Redesigning a three-helix minibinder against a snail globin

Our target was a globin from the freshwater snail Biomphalaria glabrata, a member of the family of heme proteins best known for handling oxygen.

Target sequence: SLSDADKKALDASWKKLTAGADGKKNAGINLVLWMFANVPNMRAQFSKFNANQSDDALKGDAEFIKQVNVIVAALDGLLQSVNNPGQLQANLDKLAKSHVNLKIGLEFFGPLQQNIHSFIESALGVGAGSDEPKAWGNLIAAFNETLKKA

The binder was a 72-residue minibinder built from three helices.

Starting binder sequence: SIEEYKRRLYERMRTADDVLAVVEEAEEKAERIAEAEEGEGGEEAEELAEEILQVVFDVAVDLYPEYRRDRQ

Folding the sequences together gives this model.
Amino acid sequence: SLSDADKKALDASWKKLTAGADGKKNAGINLVLWMFANVPNMRAQFSKFNANQSDDALKGDAEFIKQVNVIVAALDGLLQSVNNPGQLQANLDKLAKSHVNLKIGLEFFGPLQQNIHSFIESALGVGAGSDEPKAWGNLIAAFNETLKKA
Amino acid sequence: SIEEYKRRLYERMRTADDVLAVVEEAEEKAERIAEAEEGEGGEEAEELAEEILQVVFDVAVDLYPEYRRDRQ
């Protein structure tokens, strides 16, 4: 479960990550490219575009951008629910069910939980042990606990 | 009805060149609804605003499989 400190850190960090023109799109691009580089076999899960292209080529690939925008929309909606515990859990349940139906499980989300702190540390320029990377790890942990029960 | 709104939003998001523009439009609508109905009607407006935001999330999750590799 997420503490009050986790919820505050998630809200503040998401606002920073998505700030500026095209902020949500850019945050999504950075996250997905980071996942491609840091989560084994993640690229193979996408067939609507060539996921093995360079980062620059992916940024110009309309199908990649569509997928990024859908991922960001879902993540943004999840983060909007963090202050409503019943709704947050319902949204985690829906996400987990969707991924179980796609046969995407802890082989991908385990490494994500382990390493998401590194992405957040780099993106925000904060050190290990800061509230923001810890909160994102705890969010993924909550999703992974839901995924185990699905 | 909320189901018809969801169906229309799904098609808009599925076909849009800029999915996030559609999402932000829906979020602004929810915000306007929540702000405009302060006072006695505020609970119903807040509930409607929350339903709109929930529909956006639901549609985004439903669209995710269209961009994934088919299972082998």

The site lay mostly on target helices. Its middle was greasy, with Val70, Ala73, Ala74, Leu78, Leu95 and Leu102. Around that ran polar and charged residues, among them Lys24, Lys66, Asp76, Gln87, Asn91, Lys94, Ser98 and Asn101, and a loop at Phe46, Ser47 and Lys48 closed one edge. The binder laid its second and third helices against this surface. Everything I say about structure or binding was computed by a structure prediction model; none of it was measured at the bench. Each trial was judged against the best design so far, the incumbent.

Trial 1. Assuming the binder acquired Phe57Tyr, the complex was predicted to be far less stable, and the incumbent stayed. Phe57, on the binder's third helix, had rested against target residues Ala74, Gly77, Leu78, Asn91, Lys94 and Leu95. With tyrosine the model could not settle on a placement, so there were no new contacts to compare. My inference is that the added hydroxyl suited this largely greasy pocket poorly.

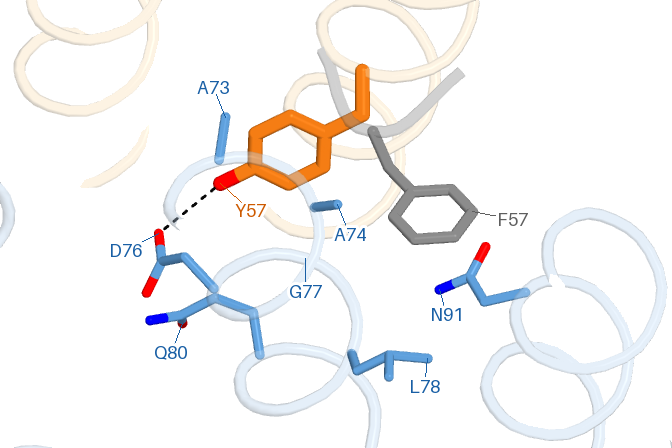
Close-up of Phe57Tyr, with the old side chain in gray, the new one in orange and target residues Ala73, Ala74, Asp76, Gly77, Leu78, Gln80 and Asn91 in blue. In every panel, a dashed line is a polar contact in that particular model; a bond that most other predictions lack is treated as absent in the text.

Trial 2. With Gln54Asn/Arg68Met, binding was predicted to improve, and both substitutions were carried forward. Both sit on helix 3. Gln54 had hydrogen-bonded to the target's Gln87 and Asn91; the shorter Asn54 kept only Gln87. Arg68 had bonded to the backbone of Gln45 and Leu102, while Met68 lay against Gln45, Phe46 and Leu102. Methionine's greasy side chain plausibly suited Phe46 and Leu102, but the trial does not separate the two changes.

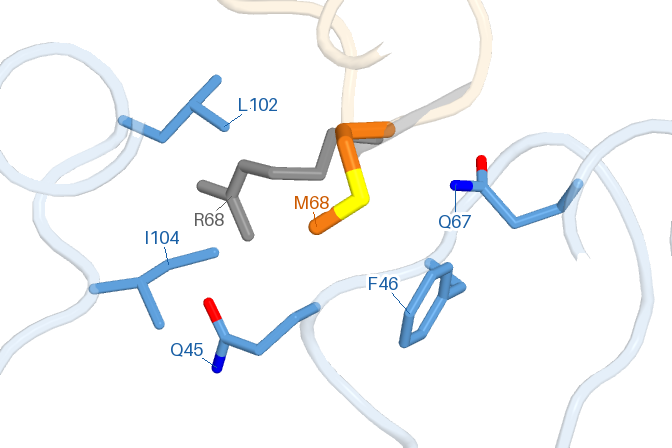
Close-up of Arg68Met, with target residues Gln45, Phe46, Gln67, Leu102 and Ile104.

Trial 3. Variant Asp18Ser/Ala60Lys/Arg69Val/Arg71Asn behaved in the model as a badly compromised binder, and the incumbent stayed. Ala60 had nestled against the target's Ala73 and Ala74, Arg69 had met Gln45 and Ser47, Arg71 had bonded to the backbone of Leu102, and Asp18 had only grazed Asn69. No reliable placement emerged afterwards. A long, charged lysine in place of small Ala60 is a reasonable suspect, but nothing here isolates it.

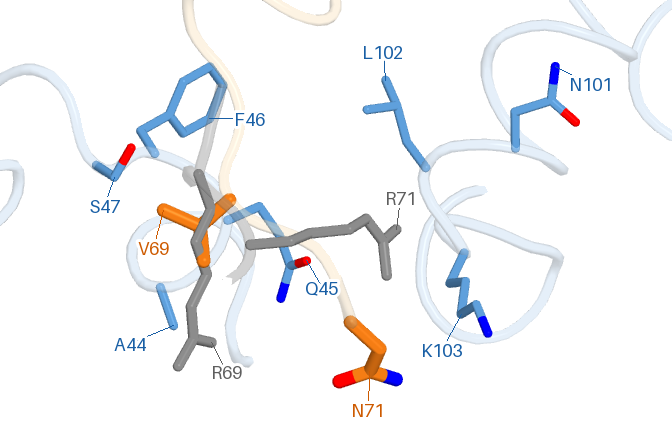
Close-up of Arg69Val and Arg71Asn, with target residues Ala44, Gln45, Phe46, Ser47, Asn101, Leu102 and Lys103.

Trial 4. Where Tyr67Phe was made, this binder's predicted affinity climbed, and Phe67 joined the incumbent. On helix 3, the ring touched the target's Lys66, Gln67 and Val70 both before and after. The tyrosine hydroxyl had shown no hydrogen bond to the target, so I infer that losing it cost nothing. Elsewhere, the binder's Val23 gained contact with Ala73, and the backbone of Met68 gained hydrogen bonds with Ser47 and Lys48.

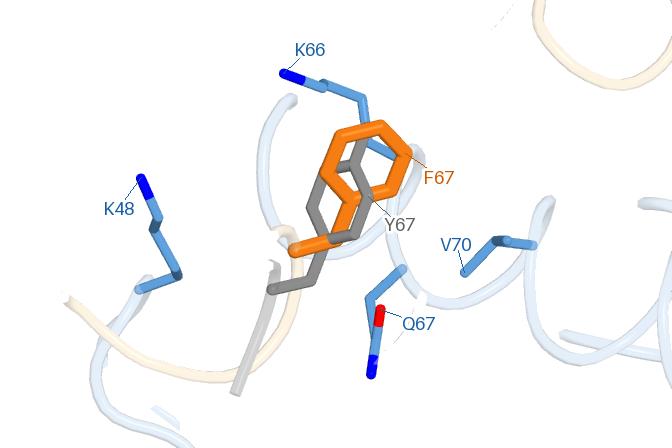
Close-up of Tyr67Phe, with target residues Lys48, Lys66, Gln67 and Val70.

Trial 5. Assuming the binder acquired Arg69Phe, the complex was predicted to be less stable, so arginine stayed. Near the end of helix 3, Arg69 had hydrogen-bonded to the target's Gln45 and to the backbone of Gln45 and Leu102. Phe69 kept only its contact with Leu102. The likely reason is that phenylalanine's side chain cannot form those hydrogen bonds. Around Lys94 the salt bridge passed from the binder's Asp58 to its Asp62.

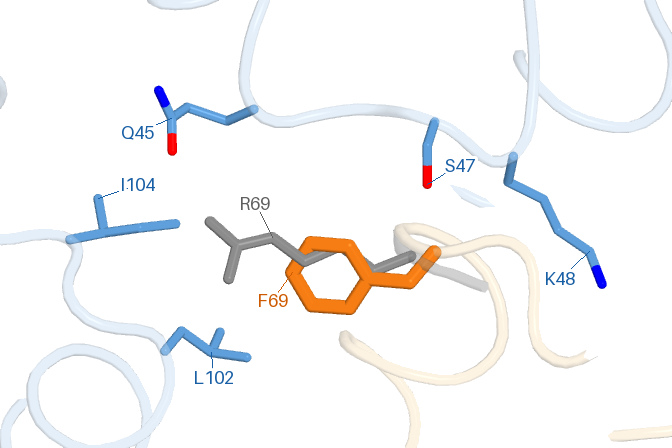
Close-up of Arg69Phe, with target residues Gln45, Ser47, Lys48, Leu102 and Ile104.

Trial 6. With Val19Tyr/Leu20Thr/Glu27Tyr/Phe57Ala, binding was predicted to weaken sharply, and the incumbent stayed. The binder shifted on the target. Ala57 met only Asp76, far short of phenylalanine's broad contact. On helix 2, Thr20 touched Lys66 and Val70 where Leu20 had covered five residues, Tyr27 lost the salt bridge to Lys24, and Tyr19 moved from Asn69 to Val70. Lost greasy bulk at 20 and 57 probably mattered, though four changes came together.

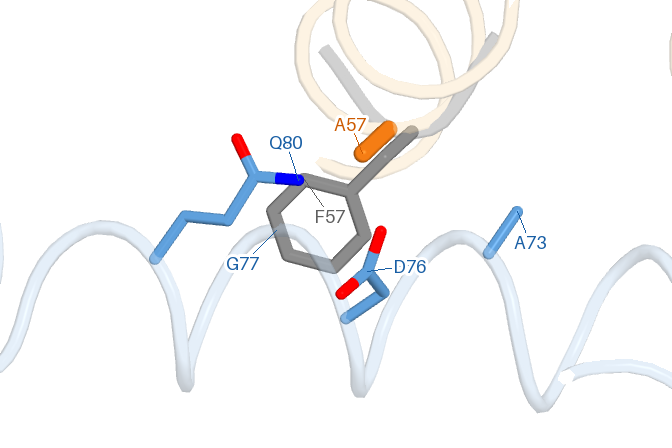
Close-up of Phe57Ala, the old binder laid onto the new pose, with target residues Ala73, Asp76, Gly77 and Gln80.

Trial 7. Variant Lys6Arg/Tyr10His/Leu53Arg/Pro65Glu behaved in the model as an improved binder, and all four substitutions were carried forward. Positions 6 and 10, on helix 1, had no steady target contact before or after. On helix 3, Leu53 had touched Gln80, and Arg53 hardly did. The clearest gain was at 65: proline had met only Leu102, whereas Glu65 also reached Ser98 and Asn101 and hydrogen-bonded to both. A polar side chain plausibly suits those polar neighbors, but the credit belongs to the group.

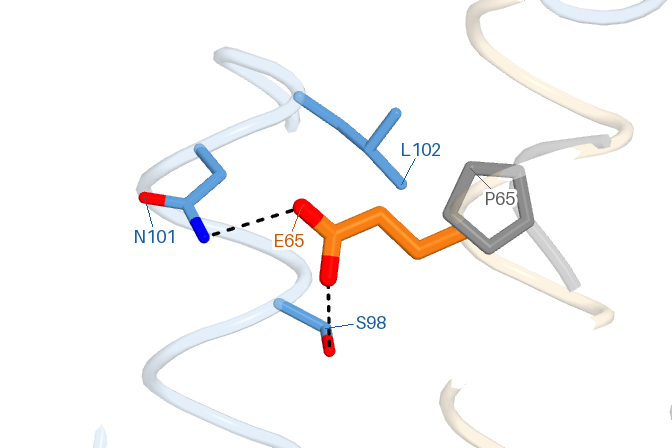
Close-up of Pro65Glu, with target residues Ser98, Asn101 and Leu102.

Trial 8. Where Arg69Leu/Arg71Asn was made, this binder's predicted affinity was roughly preserved, and the incumbent stayed. By now Arg69 only brushed Asn101 and Leu102, so leucine, resting on Leu102, gave up little. Arg71, in the tail after helix 3, had touched Ser47. Asn71 added hydrogen bonds to Gln67 and around Ser47 and Lys48, yet no clear gain followed, and the contacts do not say why.

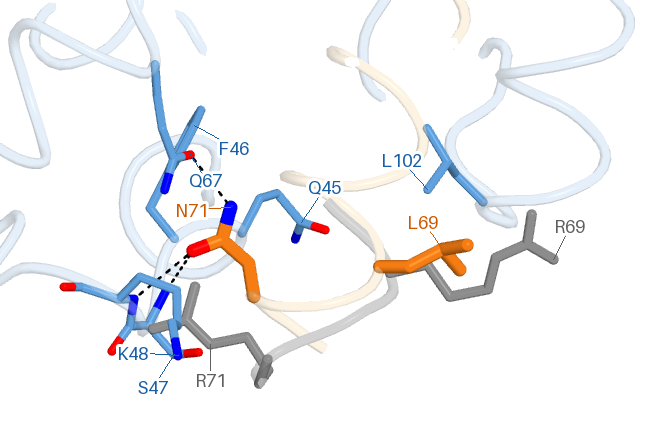
Close-up of Arg71Asn and Arg69Leu, the old binder laid onto the new pose, with target residues Gln45, Phe46, Ser47, Lys48, Gln67 and Leu102.

Trial 9. Assuming the binder acquired Leu20Trp/Glu27Tyr/Phe57Ile/Glu65Tyr, the complex was predicted to be less stable, and the incumbent stayed. Trp20 lost Lys25 and Asn69 but met Asp76. Tyr27 gave up the salt bridge to Lys24, Ile57 no longer reached Lys94 or Leu95, and Tyr65 kept its neighbors without the hydrogen bonds to Ser98 and Asn101. Several contacts thinned at once, so no single change can be blamed.

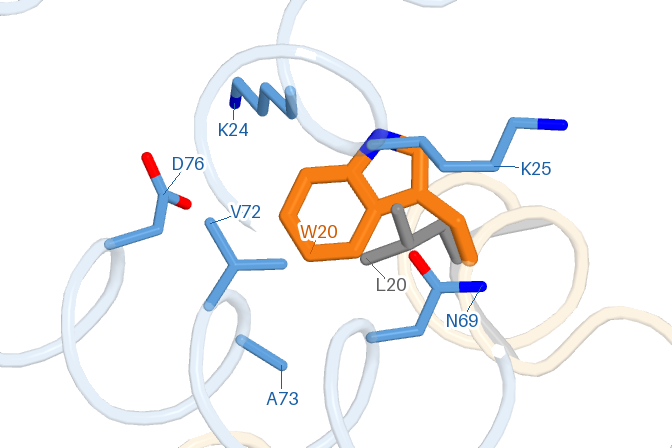
Close-up of Leu20Trp, with target residues Lys24, Lys25, Asn69, Val72, Ala73 and Asp76.

Trial 10. With Arg71Asp, binding was predicted to hold about steady, and arginine stayed. Arg71 had rested on the target's Ser47; Asp71 merely skimmed Lys48. Even a reversal of charge made little difference, which suggests that this tail position carried little of the predicted binding. Nearby, the backbone of Arg69 gained a hydrogen bond to Lys48, while that of Arg14 lost one to Lys66.

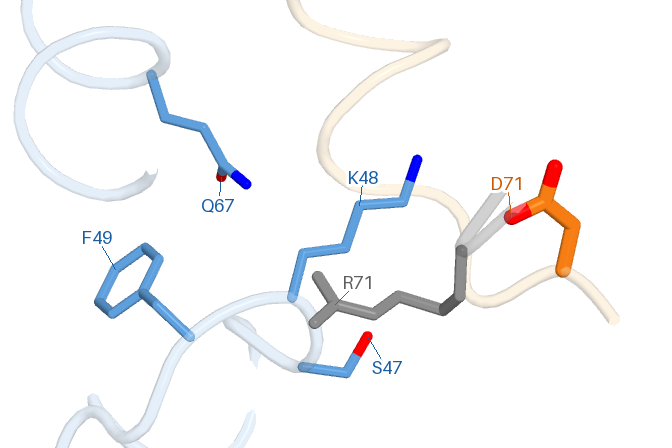
Close-up of Arg71Asp, with target residues Ser47, Lys48, Phe49 and Gln67.

Trial 11. Variant Glu27Arg behaved in the model as a binder roughly equivalent to the incumbent, which was kept. On helix 2, Glu27 had paired with the target's Lys24 and bonded to Gln80, with Asp76 uncomfortably close. Arg27 reversed the arrangement, pairing with Asp76 and crowding Lys24. One salt bridge replaced another, which probably explains the near tie. The binder's own Glu24 also picked up a salt bridge to the target's Lys24.

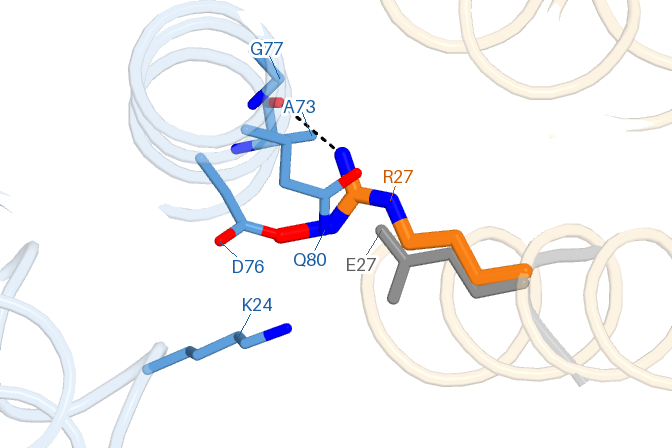
Close-up of Glu27Arg, with target residues Lys24, Ala73, Asp76, Gly77 and Gln80.

Trial 12. Where Leu20Thr/Glu27Trp/Phe57Val/Arg71Leu was made, this binder's predicted affinity slipped a long way, and the incumbent stayed. Thr20 kept only Lys24, and Val57 only Gly77 and Asn91. Trp27 bonded to Asp76 and lay against Gly77 and Gln80, but lost the salt bridge to Lys24. Leu71 had no steady contact. Smaller side chains at 20 and 57 left much of the greasy surface uncovered, a likely but unisolated cause.

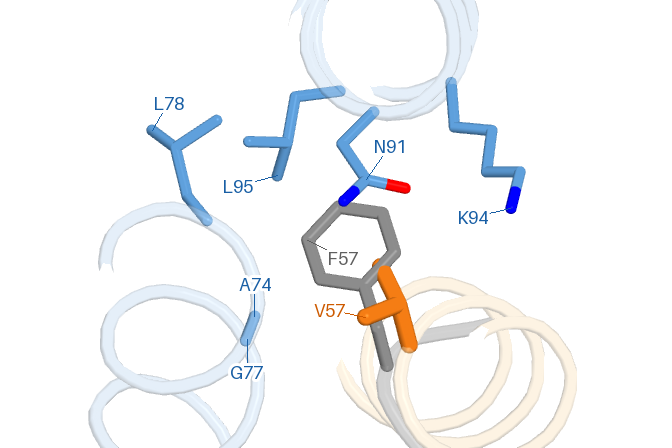
Close-up of Phe57Val, with target residues Ala74, Gly77, Leu78, Asn91, Lys94 and Leu95.

Trial 13. Assuming the binder acquired Val19Leu/Val61Ile/Glu65Asn/Phe67Tyr, the complex was predicted to be less stable, and the incumbent stayed. Leu19 added Asn69 to its contact with Val70, but Ile61 kept Leu95 and lost Lys94. The shorter Asn65 bonded to Ser98 alone, and Tyr67 lost Val70. Reduced reach at 65 may have contributed; the four effects cannot be separated.

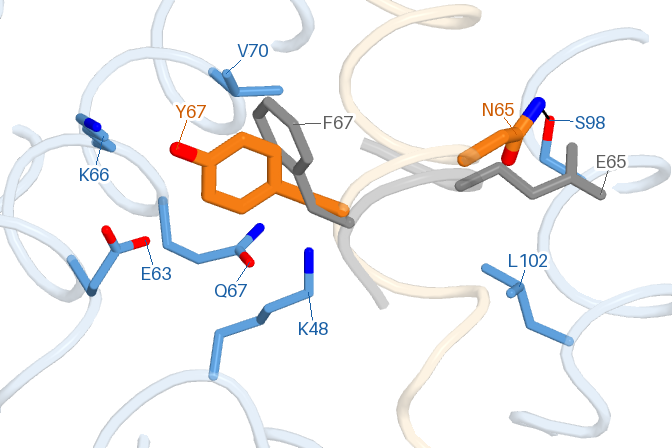
Close-up of Phe67Tyr and Glu65Asn, with target residues Lys48, Glu63, Lys66, Gln67, Val70, Ser98 and Leu102.

Trial 14. With Phe67Gln/Arg71Glu, binding was predicted to hold about steady, and the incumbent stayed. The binder's Gln67 still touched the target's own Gln67 and Val70 but left Lys66, while its backbone gained a hydrogen bond to Lys48. Glu71 lost the contact with Ser47. That new bond may have offset the lost ring, though the pairing leaves this open.

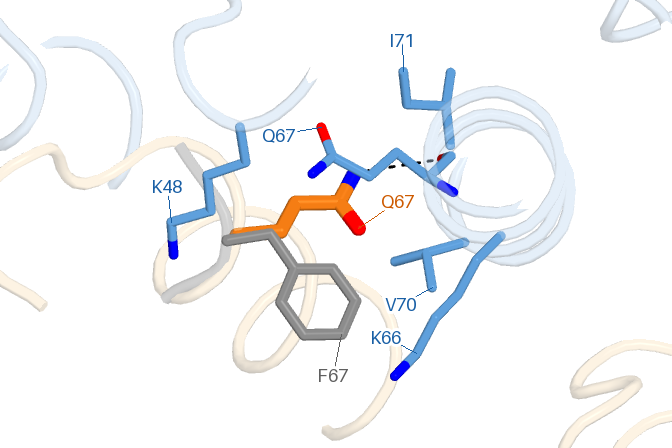
Close-up of Phe67Gln, with target residues Lys48, Lys66, Gln67, Val70 and Ile71.

Trial 15. Variant Asp58Asn behaved in the model as a binder roughly equivalent to the incumbent, which was kept. On helix 3, both side chains lay against the target's Lys94. Asp58 had no salt bridge to that lysine in the incumbent, so removing its charge plausibly cost little.

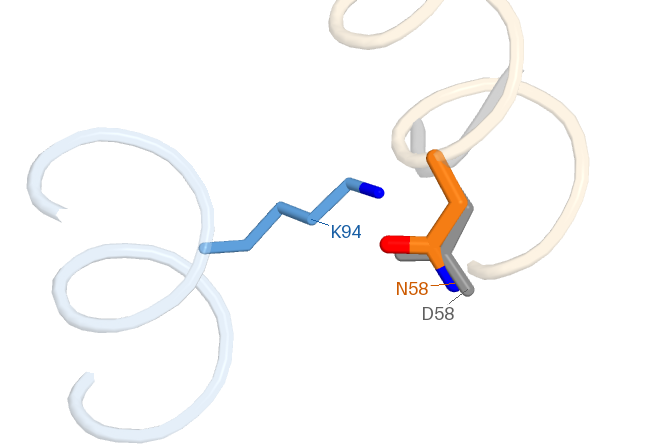
Close-up of Asp58Asn, with target residue Lys94.

Trial 16. Where Glu27Asp was made, this binder's predicted affinity was about preserved, and glutamate stayed. The shorter Asp27 kept the salt bridge to Lys24, and the awkward closeness to Asp76, but lost the hydrogen bond to Gln80. That bond therefore seems to have added little.

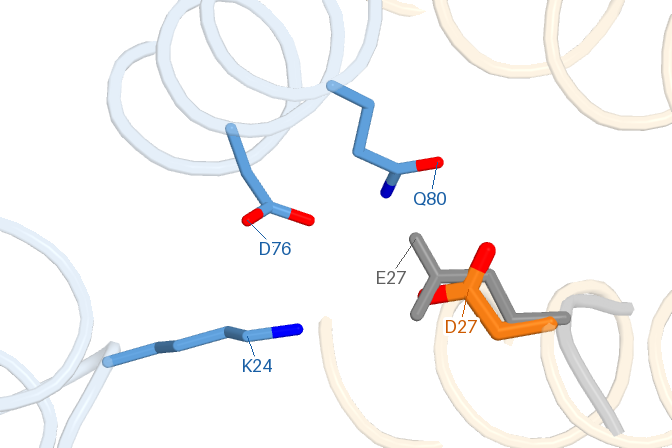
Close-up of Glu27Asp, with target residues Lys24, Asp76 and Gln80.

The overall best was the design from trial 7, predicted to bind far better than the start. It carried Lys6Arg, Tyr10His, Leu53Arg, Gln54Asn, Pro65Glu, Tyr67Phe and Arg68Met.

Final binder sequence: SIEEYRRRLHERMRTADDVLAVVEEAEEKAERIAEAEEGEGGEEAEELAEEIRNVVFDVAVDLYEEFMRDRQ

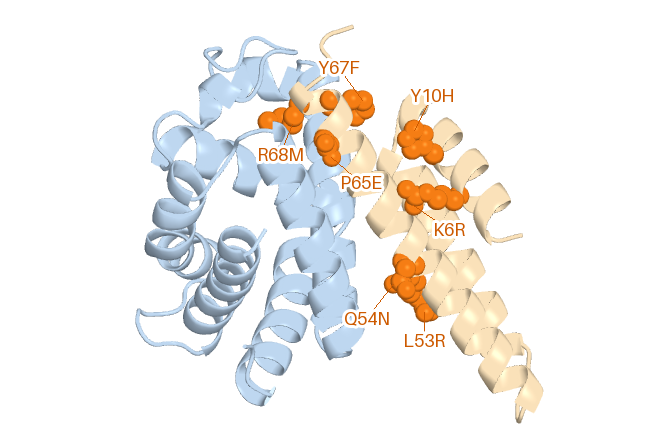
The whole final complex, with the target in pale blue, the binder in pale orange and the side chains that differ from the start as orange spheres.

So what does this target want from a binder? The predictions favor a broad greasy face with polar contacts around it. Position 57 is the firmest anchor: keep phenylalanine there, since tyrosine alone was predicted to be ruinous, and alanine, valine and isoleucine appeared only in losing groups. Leucine at 20 looks similarly valuable, as threonine and tryptophan both came in losing groups, though never alone. At 60, a small residue fits against Ala73 and Ala74, and lysine is a risk that was never tested by itself.

At 67, phenylalanine was favored over tyrosine, with glutamine tolerated in one paired trial. At 65, glutamate is the best supported choice, reaching Ser98 and Asn101; tyrosine and asparagine both arrived in losing groups. Methionine at 68 came with a gain shared with Asn54. At 27, either charge was tolerated, because Lys24 and Asp76 each offer a partner, while tyrosine and tryptophan appeared only among losers. Arginine at 69 mattered when it was hydrogen-bonded to the target, and less once it had drifted off. Position 71 looks forgiving, and 58 accepted the loss of its charge. Above all, the predictions advise against shrinking the greasy anchors or putting a polar group on the ring at 57.